Mutations in a nanobody designed against ribosomal protein bS20

The starting design is a 113-residue nanobody modelled against a helical surface of the small ribosomal subunit protein bS20 from an unclassified member of the Spirochaetota. All structures and effects on binding are computed rather than measured, and rest on how a structure prediction rates the interface.

Target sequence: MANIKSQIKRNRQNEKRREKNSQIKSSIRTASKKVIQAAESKENPDQLKDLLVRLIKTVDKAAAGRVIHKKTAARKKSRLAKRVNAALQSRS

Starting nanobody sequence: DVQLVESGGGLVQPGGSLRLSCAASESIASILLLAWYRQGPGEQRELVAVIFLNGNATYADSVKGRFTISRDNAKNMVYLLMSNLRPEDTAVYYCNRLNIGPWGQGTQVTVSS

The two are predicted to dock like this:
């Protein structure tokens, strides 16, 4: 059986990983909300496009680090891209 | 899955220009977003430019004003015109549907005196 010191080390590493992953997932939610809010408010098209690029970078980084699955990343990017495209079309 | 094939890379001096091409295996006329990415040695792949179906584009800060992405839906082509190239632009460049589909082999761009 593992000794107490080894168990404490594993528990600390697990907590650190969960905290990092949670922070990354929270940043994805924040970036997603910014895109949705900008699309709904009919804000400047350049700002909306920049927000989408920032979301894409955040999601891609999270998928590369295996914080989220590739399929989850692809689905989120596709849905938000459709939302942004629709918002840009209604403004022109 | 749409296959995307990159070409047009090469060796160029600092300050030079290159035009990269990306040929699609299927029509891109209904594809909302297409992008160029790049990956330097030992680095993660990073987004460079995105082009929307209607021709609007946006860029990473590091390439704004120097790179231009464009698409020709009739020819099923995406392009990246790179100007005023710098050594830090050295990378393998990839075309992709926002990291949704498979990646091609990429095209090497080397900026060196």
């Amino acid at each position: 059986m593992a000794n107490i010191k080894s168990q404490i080390k594993r528990n600390r590493q697990n907590e650190k990983r969960r905290e990092k992953n949670s922070q990354i997932k929270s940043s994805i939610r924040t970036a997603s909300k910014k895109v949705i809010q900008a699309a709904e408010s009919k804000e400047n098209p350049d700002q909306l496009k920049d927000l989408l690029v920032r979301l894409i970078k955040t999601v891609d980084k999270a998928a590369a680090g295996r914080v989220i699955h590739k399929k989850t990343a692809a689905r989120k990017k596709s849905r938000l891209a459709k939302r942004v495209n629709a918002a840009l079309q209604s403004r022109s | 899955d749409v296959q995307l094939v990159e070409s047009g890379g090469g060796l160029v001096q600092p300050g030079g220009s290159l035009r990269l091409s990306c040929a699609a295996s299927e029509s891109i006329a209904s594809i909302l977003l297409l992008a160029w990415y790049r990956q330097g040695p030992g680095e993660q792949r990073e987004l460079v430019a995105v082009i929307f179906l209607n021709g609007n584009a946006t860029y990473a800060d590091s390439v704004k004003g120097r790179f231009t992405i464009s698409r020709d839906n009739a020819k099923n082509m995406v392009y990246l015109l790179m100007s005023n190239l710098r050594p830090e632009d050295t990378a393998v460049y990839y075309c992709n549907r926002l990291n949704i589909g498979p990646w091609g082999q990429g095209t090497q761009v080397t900026v060196s005196s």

Residues are numbered sequentially along each chain, not by an antibody scheme. In the binder's CDR1, Leu32 rests against target Lys82 and Asn85, and Leu33 against target Ala81. In CDR2, Phe52 lies among target Lys49, Leu52, Val84 and Leu88, while Thr58 contacts target Lys49 and Val53 and hydrogen bonds to Asp50. In CDR3, Leu98 meets target Ile56 and makes a backbone hydrogen bond to Lys77, Asn99 hydrogen bonds to target Asp60, and Ile100 sits against target Ala74. The framework adds Tyr37, which also hydrogen bonds to target Asp60, and Leu47, which covers target Val53, Ile56 and Lys57. Each variant is made from and compared with the baseline, the best design up to that point.

The binder bearing F52W, L98D and I100T is predicted to hold the target less well than the starting design. It has no reliable pose, so its contacts are unknown. The mutations enlarge the ring beside target Leu52 and Val84, put a charge near Ile56 and add a hydroxyl near Ala74. Any of these could disturb nonpolar packing.

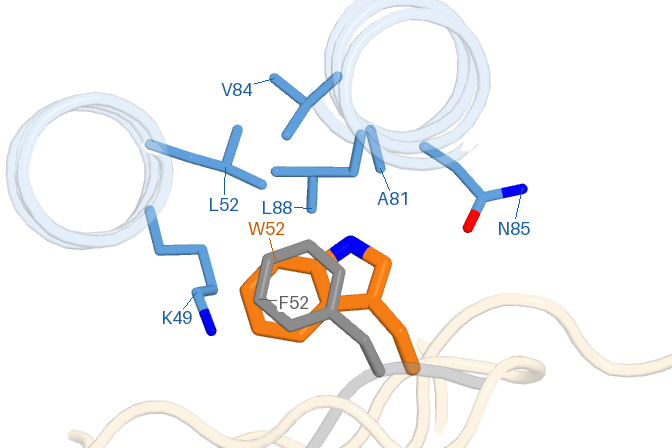
F52W is shown with target Lys49, Leu52, Val84 and Leu88, with the old side chain gray, the new one orange and the target residues blue. Dashes in these pictures mark polar contacts in a single prediction; a bond that most other predictions lack is treated as absent in the text.

As far as predicted binding goes, the combination of L32Y, L33G and L98E is detrimental. The variant cannot be placed on the target with confidence. It replaces three leucines that contacted target Lys82, Asn85, Ala81 and Ile56, so lost packing is a plausible cause, though no single mutation can be blamed.

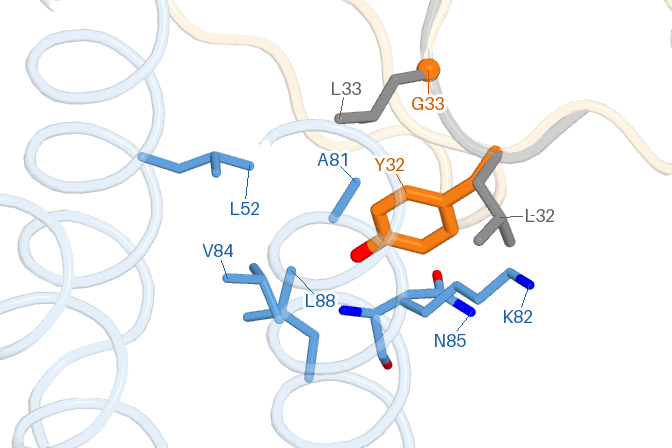
L32Y and L33G are laid onto the baseline pose near target Ala81, Lys82 and Asn85.

The computed binding call for L98Y is a loss. The leucine lay against target Ile56, with its backbone bonded to Lys77, whereas the tyrosine variant has no dependable pose. Since this mutation comes alone, it suggests that the site is poorly suited to a long, rigid aromatic side chain.

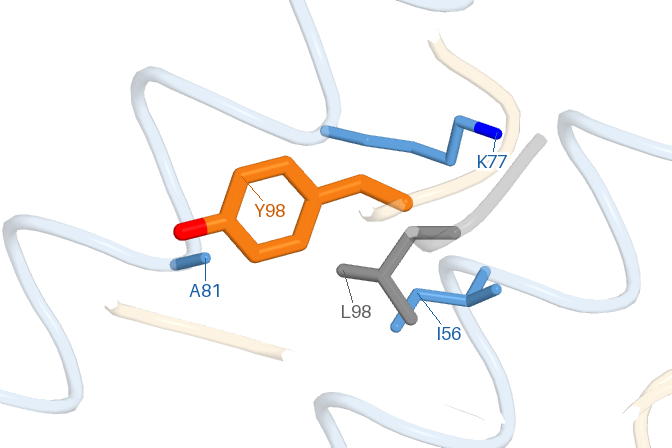
L98Y is shown with target Ile56, Lys77 and Ala81.

With V50P, F52E and L98I, the binder is expected to stick less well than the baseline. Its placement is uncertain. Binder Val50 only grazed target Val53, but proline removes a backbone hydrogen bond donor and could distort the strand. Glutamate puts a charge where Phe52 met a largely hydrophobic patch, and isoleucine changes the branching beside target Ile56. Their effects cannot be separated here.

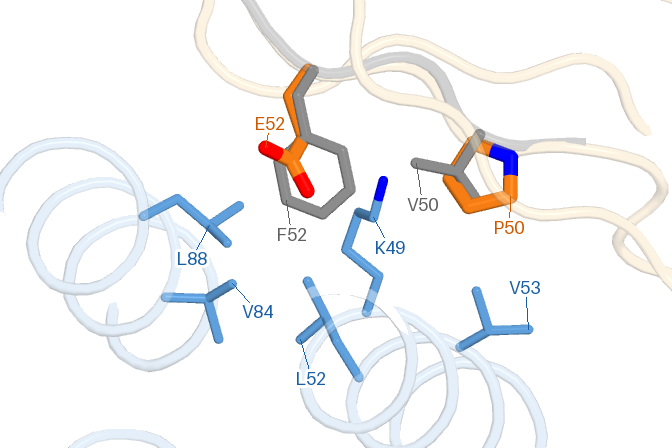
F52E and V50P are laid onto the baseline pose near target Leu52, Val53, Val84 and Leu88.

For modelled binding, N99Q is about neutral, and it is not kept. Glutamine preserves the hydrogen bond to target Asp60 and adds some packing against that residue. The amide apparently serves equally well at either length.

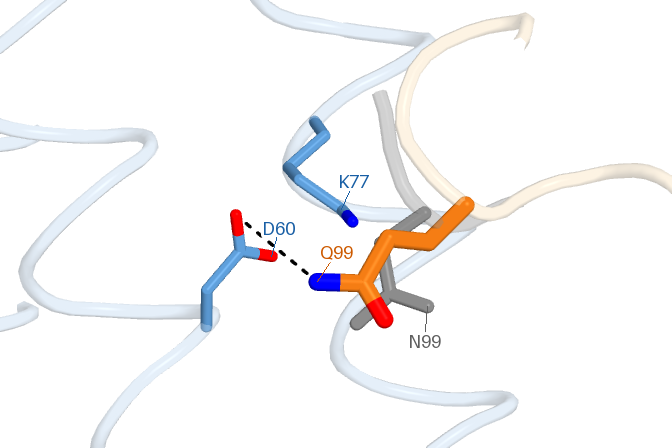
N99Q is shown with target Asp60 and Lys77.

The binding prediction for I100F is essentially no change, and the baseline stays as it is. Phenylalanine rests on target Ala74 just as isoleucine did, and the larger ring finds no additional partner.

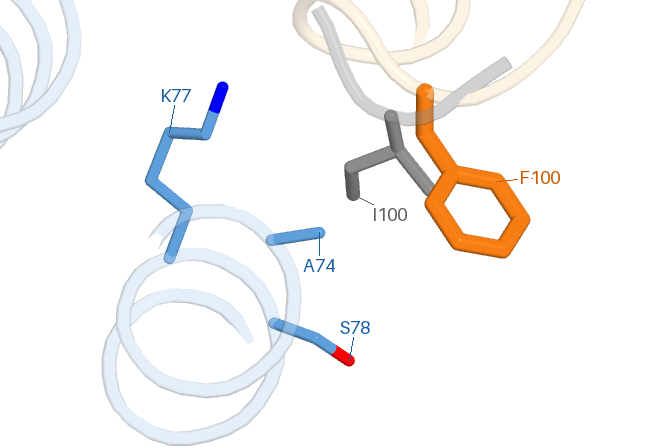
I100F is shown with target Ala74, Lys77 and Ser78.

The binder carrying T58E is predicted to bind more weakly than the baseline. Threonine fitted against target Lys49 and Val53 and hydrogen bonded to Asp50, but the variant gives no trustworthy pose. Although glutamate might in principle pair with the lysine, it may be too long for this site or be repelled by the aspartate.

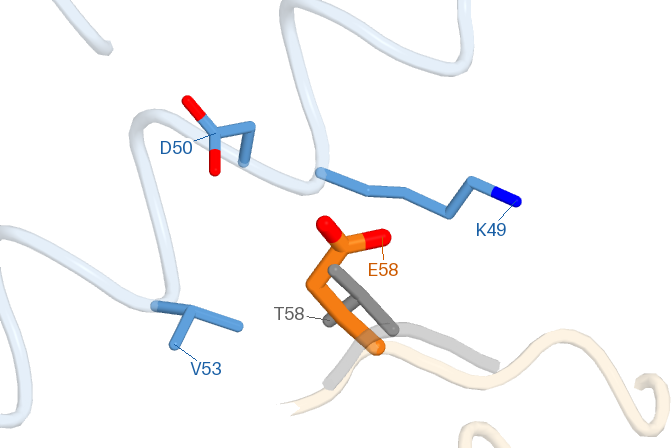
T58E is shown with target Lys49, Asp50 and Val53.

In terms of predicted binding, N56Q is roughly neutral and is not carried forward. Binder Asn56 only brushes target Lys49, and glutamine reaches Leu88 as well, just as lightly. Such marginal contacts probably contribute little.

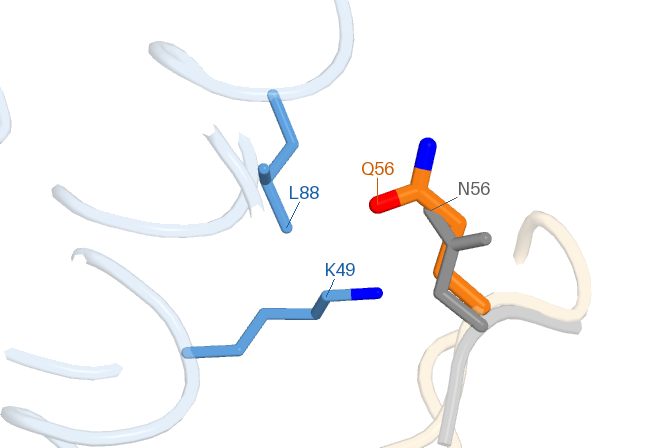
N56Q is shown with target Lys49 and Leu88.

The computed call for I100G is a large gain in binding, and this variant becomes the baseline. Without its side chain, position 100 keeps only a faint contact with target Ala74. Binder Tyr37 gains packing against target Asp60, while binder Leu98 loses its close contact with Ile56 and its backbone bond to Lys77. These contacts do not readily explain the gain. Glycine may let CDR3 adopt a backbone shape that seats the whole binder more comfortably.

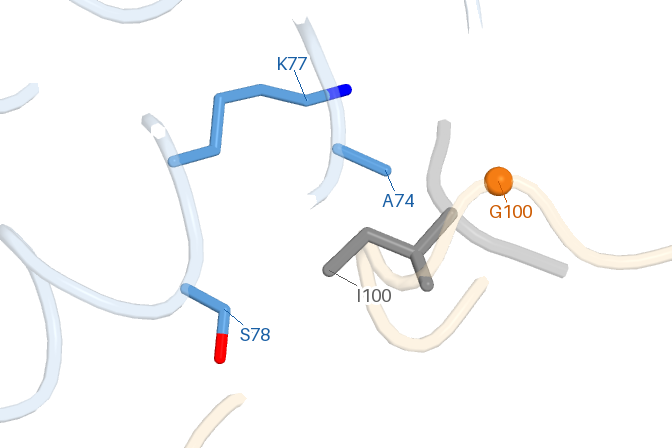
I100G is shown with target Ala74, Lys77 and Ser78.

The binder bearing L33S, A57L and T58S is predicted to hold the target far less well than this new baseline. No reliable pose emerges. In the baseline, Leu33 contacts target Ala81, Ala57 grazes target Lys49, and Thr58 lies against target Lys49 and Val53. The variant trims nonpolar surface at two positions and adds bulk at the third, and which change matters is unresolved.

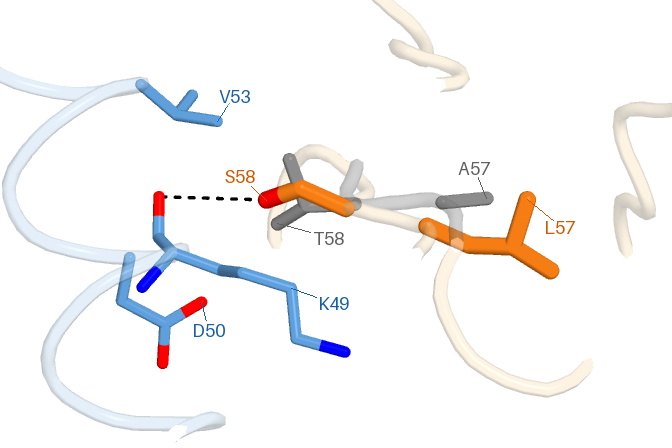
T58S and A57L are shown with target Lys49, Asp50 and Val53.

As far as modelled binding goes, T58Y is strongly detrimental. Threonine sat against target Lys49 and Val53, and with tyrosine the binder can no longer be placed with confidence. Taken with T58E, this suggests that position 58 has little room for a larger side chain, charged or not.

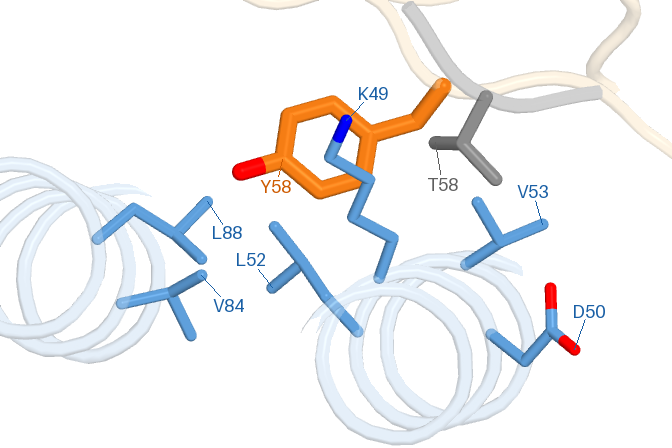
T58Y is shown with target Lys49, Asp50, Leu52 and Val53.

The predicted binding call for Y59I is a loss. Binder Tyr59 lightly touches target Val53, and isoleucine makes no consistent contact. So small a change explains little, and the ring may matter more for supporting the binder's own structure around CDR2.

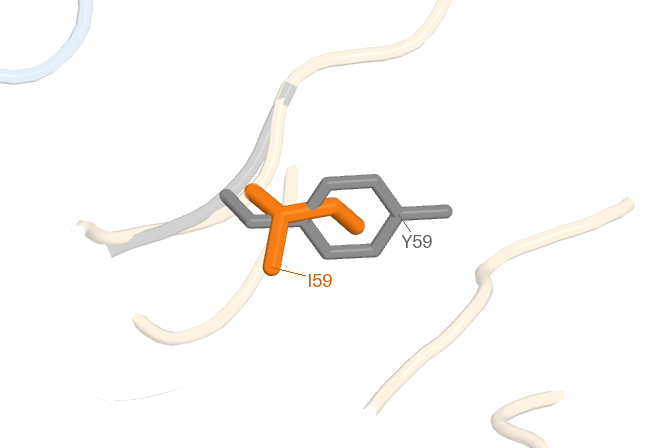
Y59I is shown, with no target residue close enough to be drawn.

With T58A, the binder is expected to stick far better than the baseline, and the mutation is carried forward with I100G. Alanine keeps the contact with target Lys49 and gives up the one with Val53. Elsewhere, binder Leu32 takes over from Leu33 against target Ala81, and binder Leu47 regains packing against target Lys57. A small nonpolar side chain may let the two surfaces settle together, which would fit the losses seen with glutamate and tyrosine. Serine is also small, but it is polar and came with two other mutations.

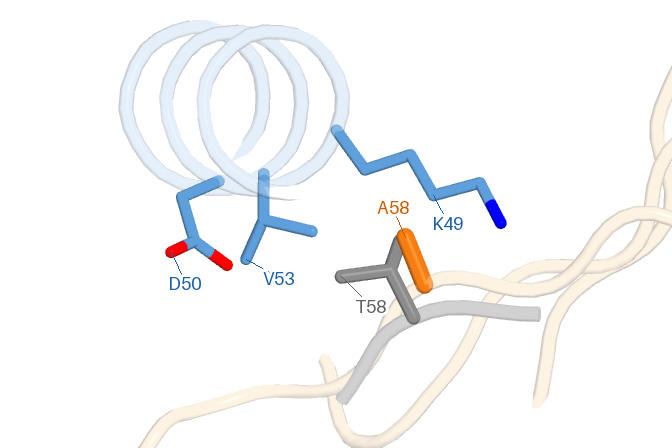
T58A is shown with target Lys49, Asp50 and Val53.

For predicted binding, A29S is about neutral and is not retained. Neither residue at this CDR1 position touches the target consistently. Binder Leu32 loses its contact with target Ala81 at no evident cost.

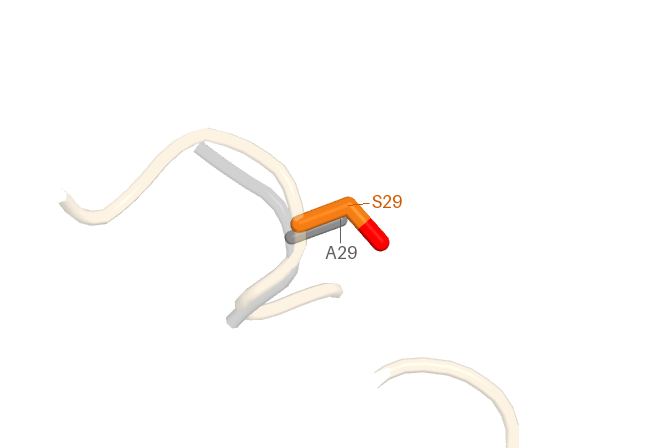
A29S is shown, with no target residue near enough to appear.

The computed binding call for F52N is a large loss. In the baseline, the binder's ring lies against target Leu52, Ala81, Val84, Asn85 and Leu88, whereas asparagine offers only a hydrogen bond to Asn85. Other contacts shift too. Binder Leu33 and Asn54 come to rest on target Ala81 and Gln89, and binder Asp61 forms a salt bridge with target Arg54. Binder Leu32, Tyr37 and Asn56 lose their packing against target Ala81, Asp60 and Lys49, respectively. The new interactions apparently cannot replace a ring covering the hydrophobic patch.

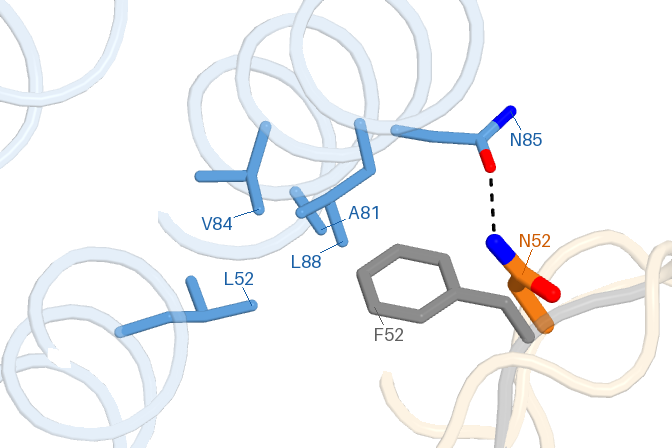
F52N is shown with target Leu52, Ala81, Val84, Asn85 and Leu88.

The binder carrying Y59H is predicted to bind about as well as the baseline, which stays unchanged. Histidine keeps the glancing contact with target Val53. Its tolerance, where isoleucine gave a loss, suggests that a flat aromatic ring suits this position.

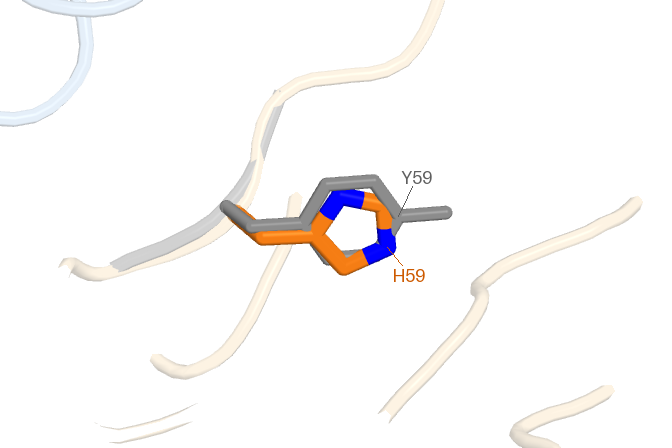
Y59H is shown, with no target residue close enough to be drawn.

As far as predicted binding goes, the combination of F52Y, L53R and L98I is beneficial, and it becomes the baseline. Binder Tyr52 keeps the ring contacts with target Leu52, Ala81, Val84 and Asn85, drops Leu88, and adds a hydrogen bond to the backbone of Ala81. Position 53 has no consistent target contact as either leucine or arginine. Where binder Leu98 only skimmed target Ile56, Ala74 and Lys77, isoleucine sits firmly against Ile56 and Lys77 and restores the backbone bond to Lys77. Binder Asp61 gains a salt bridge with target Arg54, while binder Leu32, Tyr37 and Asn56 lose packing against target Ala81, Asp60 and Lys49. Positions 52 and 98 are both plausible contributors, but no mutation is isolated, and L98I also appeared in an earlier variant that lost ground.

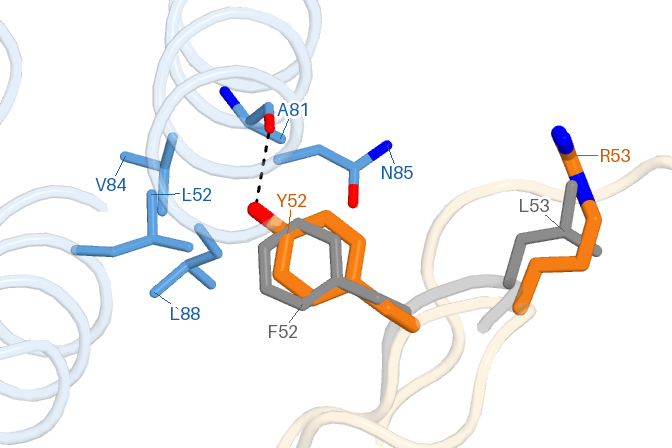
F52Y and L53R are shown with target Leu52, Ala81, Val84, Asn85 and Leu88.

The best design overall carries F52Y, L53R, T58A, L98I and I100G. It is predicted to bind far better than the starting design, and its interface is modelled with confidence.

Final nanobody sequence: DVQLVESGGGLVQPGGSLRLSCAASESIASILLLAWYRQGPGEQRELVAVIYRNGNAAYADSVKGRFTISRDNAKNMVYLLMSNLRPEDTAVYYCNRINGGPWGQGTQVTVSS

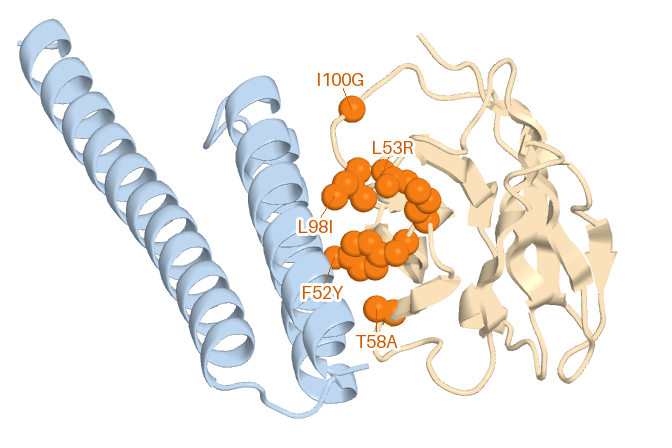
The final complex is shown with the target pale blue, the binder pale orange and the side chains that differ from the start as orange spheres.

The predictions favor a binder that covers the nonpolar surface of the target's helices with well-fitted side chains. Binder position 52 suits phenylalanine or tyrosine, lying over target Leu52, Ala81 and Val84. Position 98 suits a branched aliphatic residue beside target Ile56 and Lys77. Binder Leu47 covers target Val53, Ile56 and Lys57, while Leu32 meets target Lys82 and Asn85, and Asn99 meets target Ala74. Polar contacts complete the final model: binder Tyr37 hydrogen bonds to target Asp60, the backbone of binder Ala57 bonds to target Lys49, and framework Glu46, Asp61 and Lys64 form salt bridges with target Lys57, Arg54 and Asp50. The value of these framework contacts is untested, and binder Asp61 also lies near the like charge of target Asp50.

The largest predicted gains come from smaller side chains, alanine at binder position 58 and glycine at 100, so more contact at one position need not mean a better interface. The predictions disfavor large side chains at 58, a small polar residue in place of the ring at 52, tyrosine at 98 and isoleucine in place of the ring at 59. Acidic residues at 52 or 98 also look unfavorable, although that evidence comes only from variants with several mutations.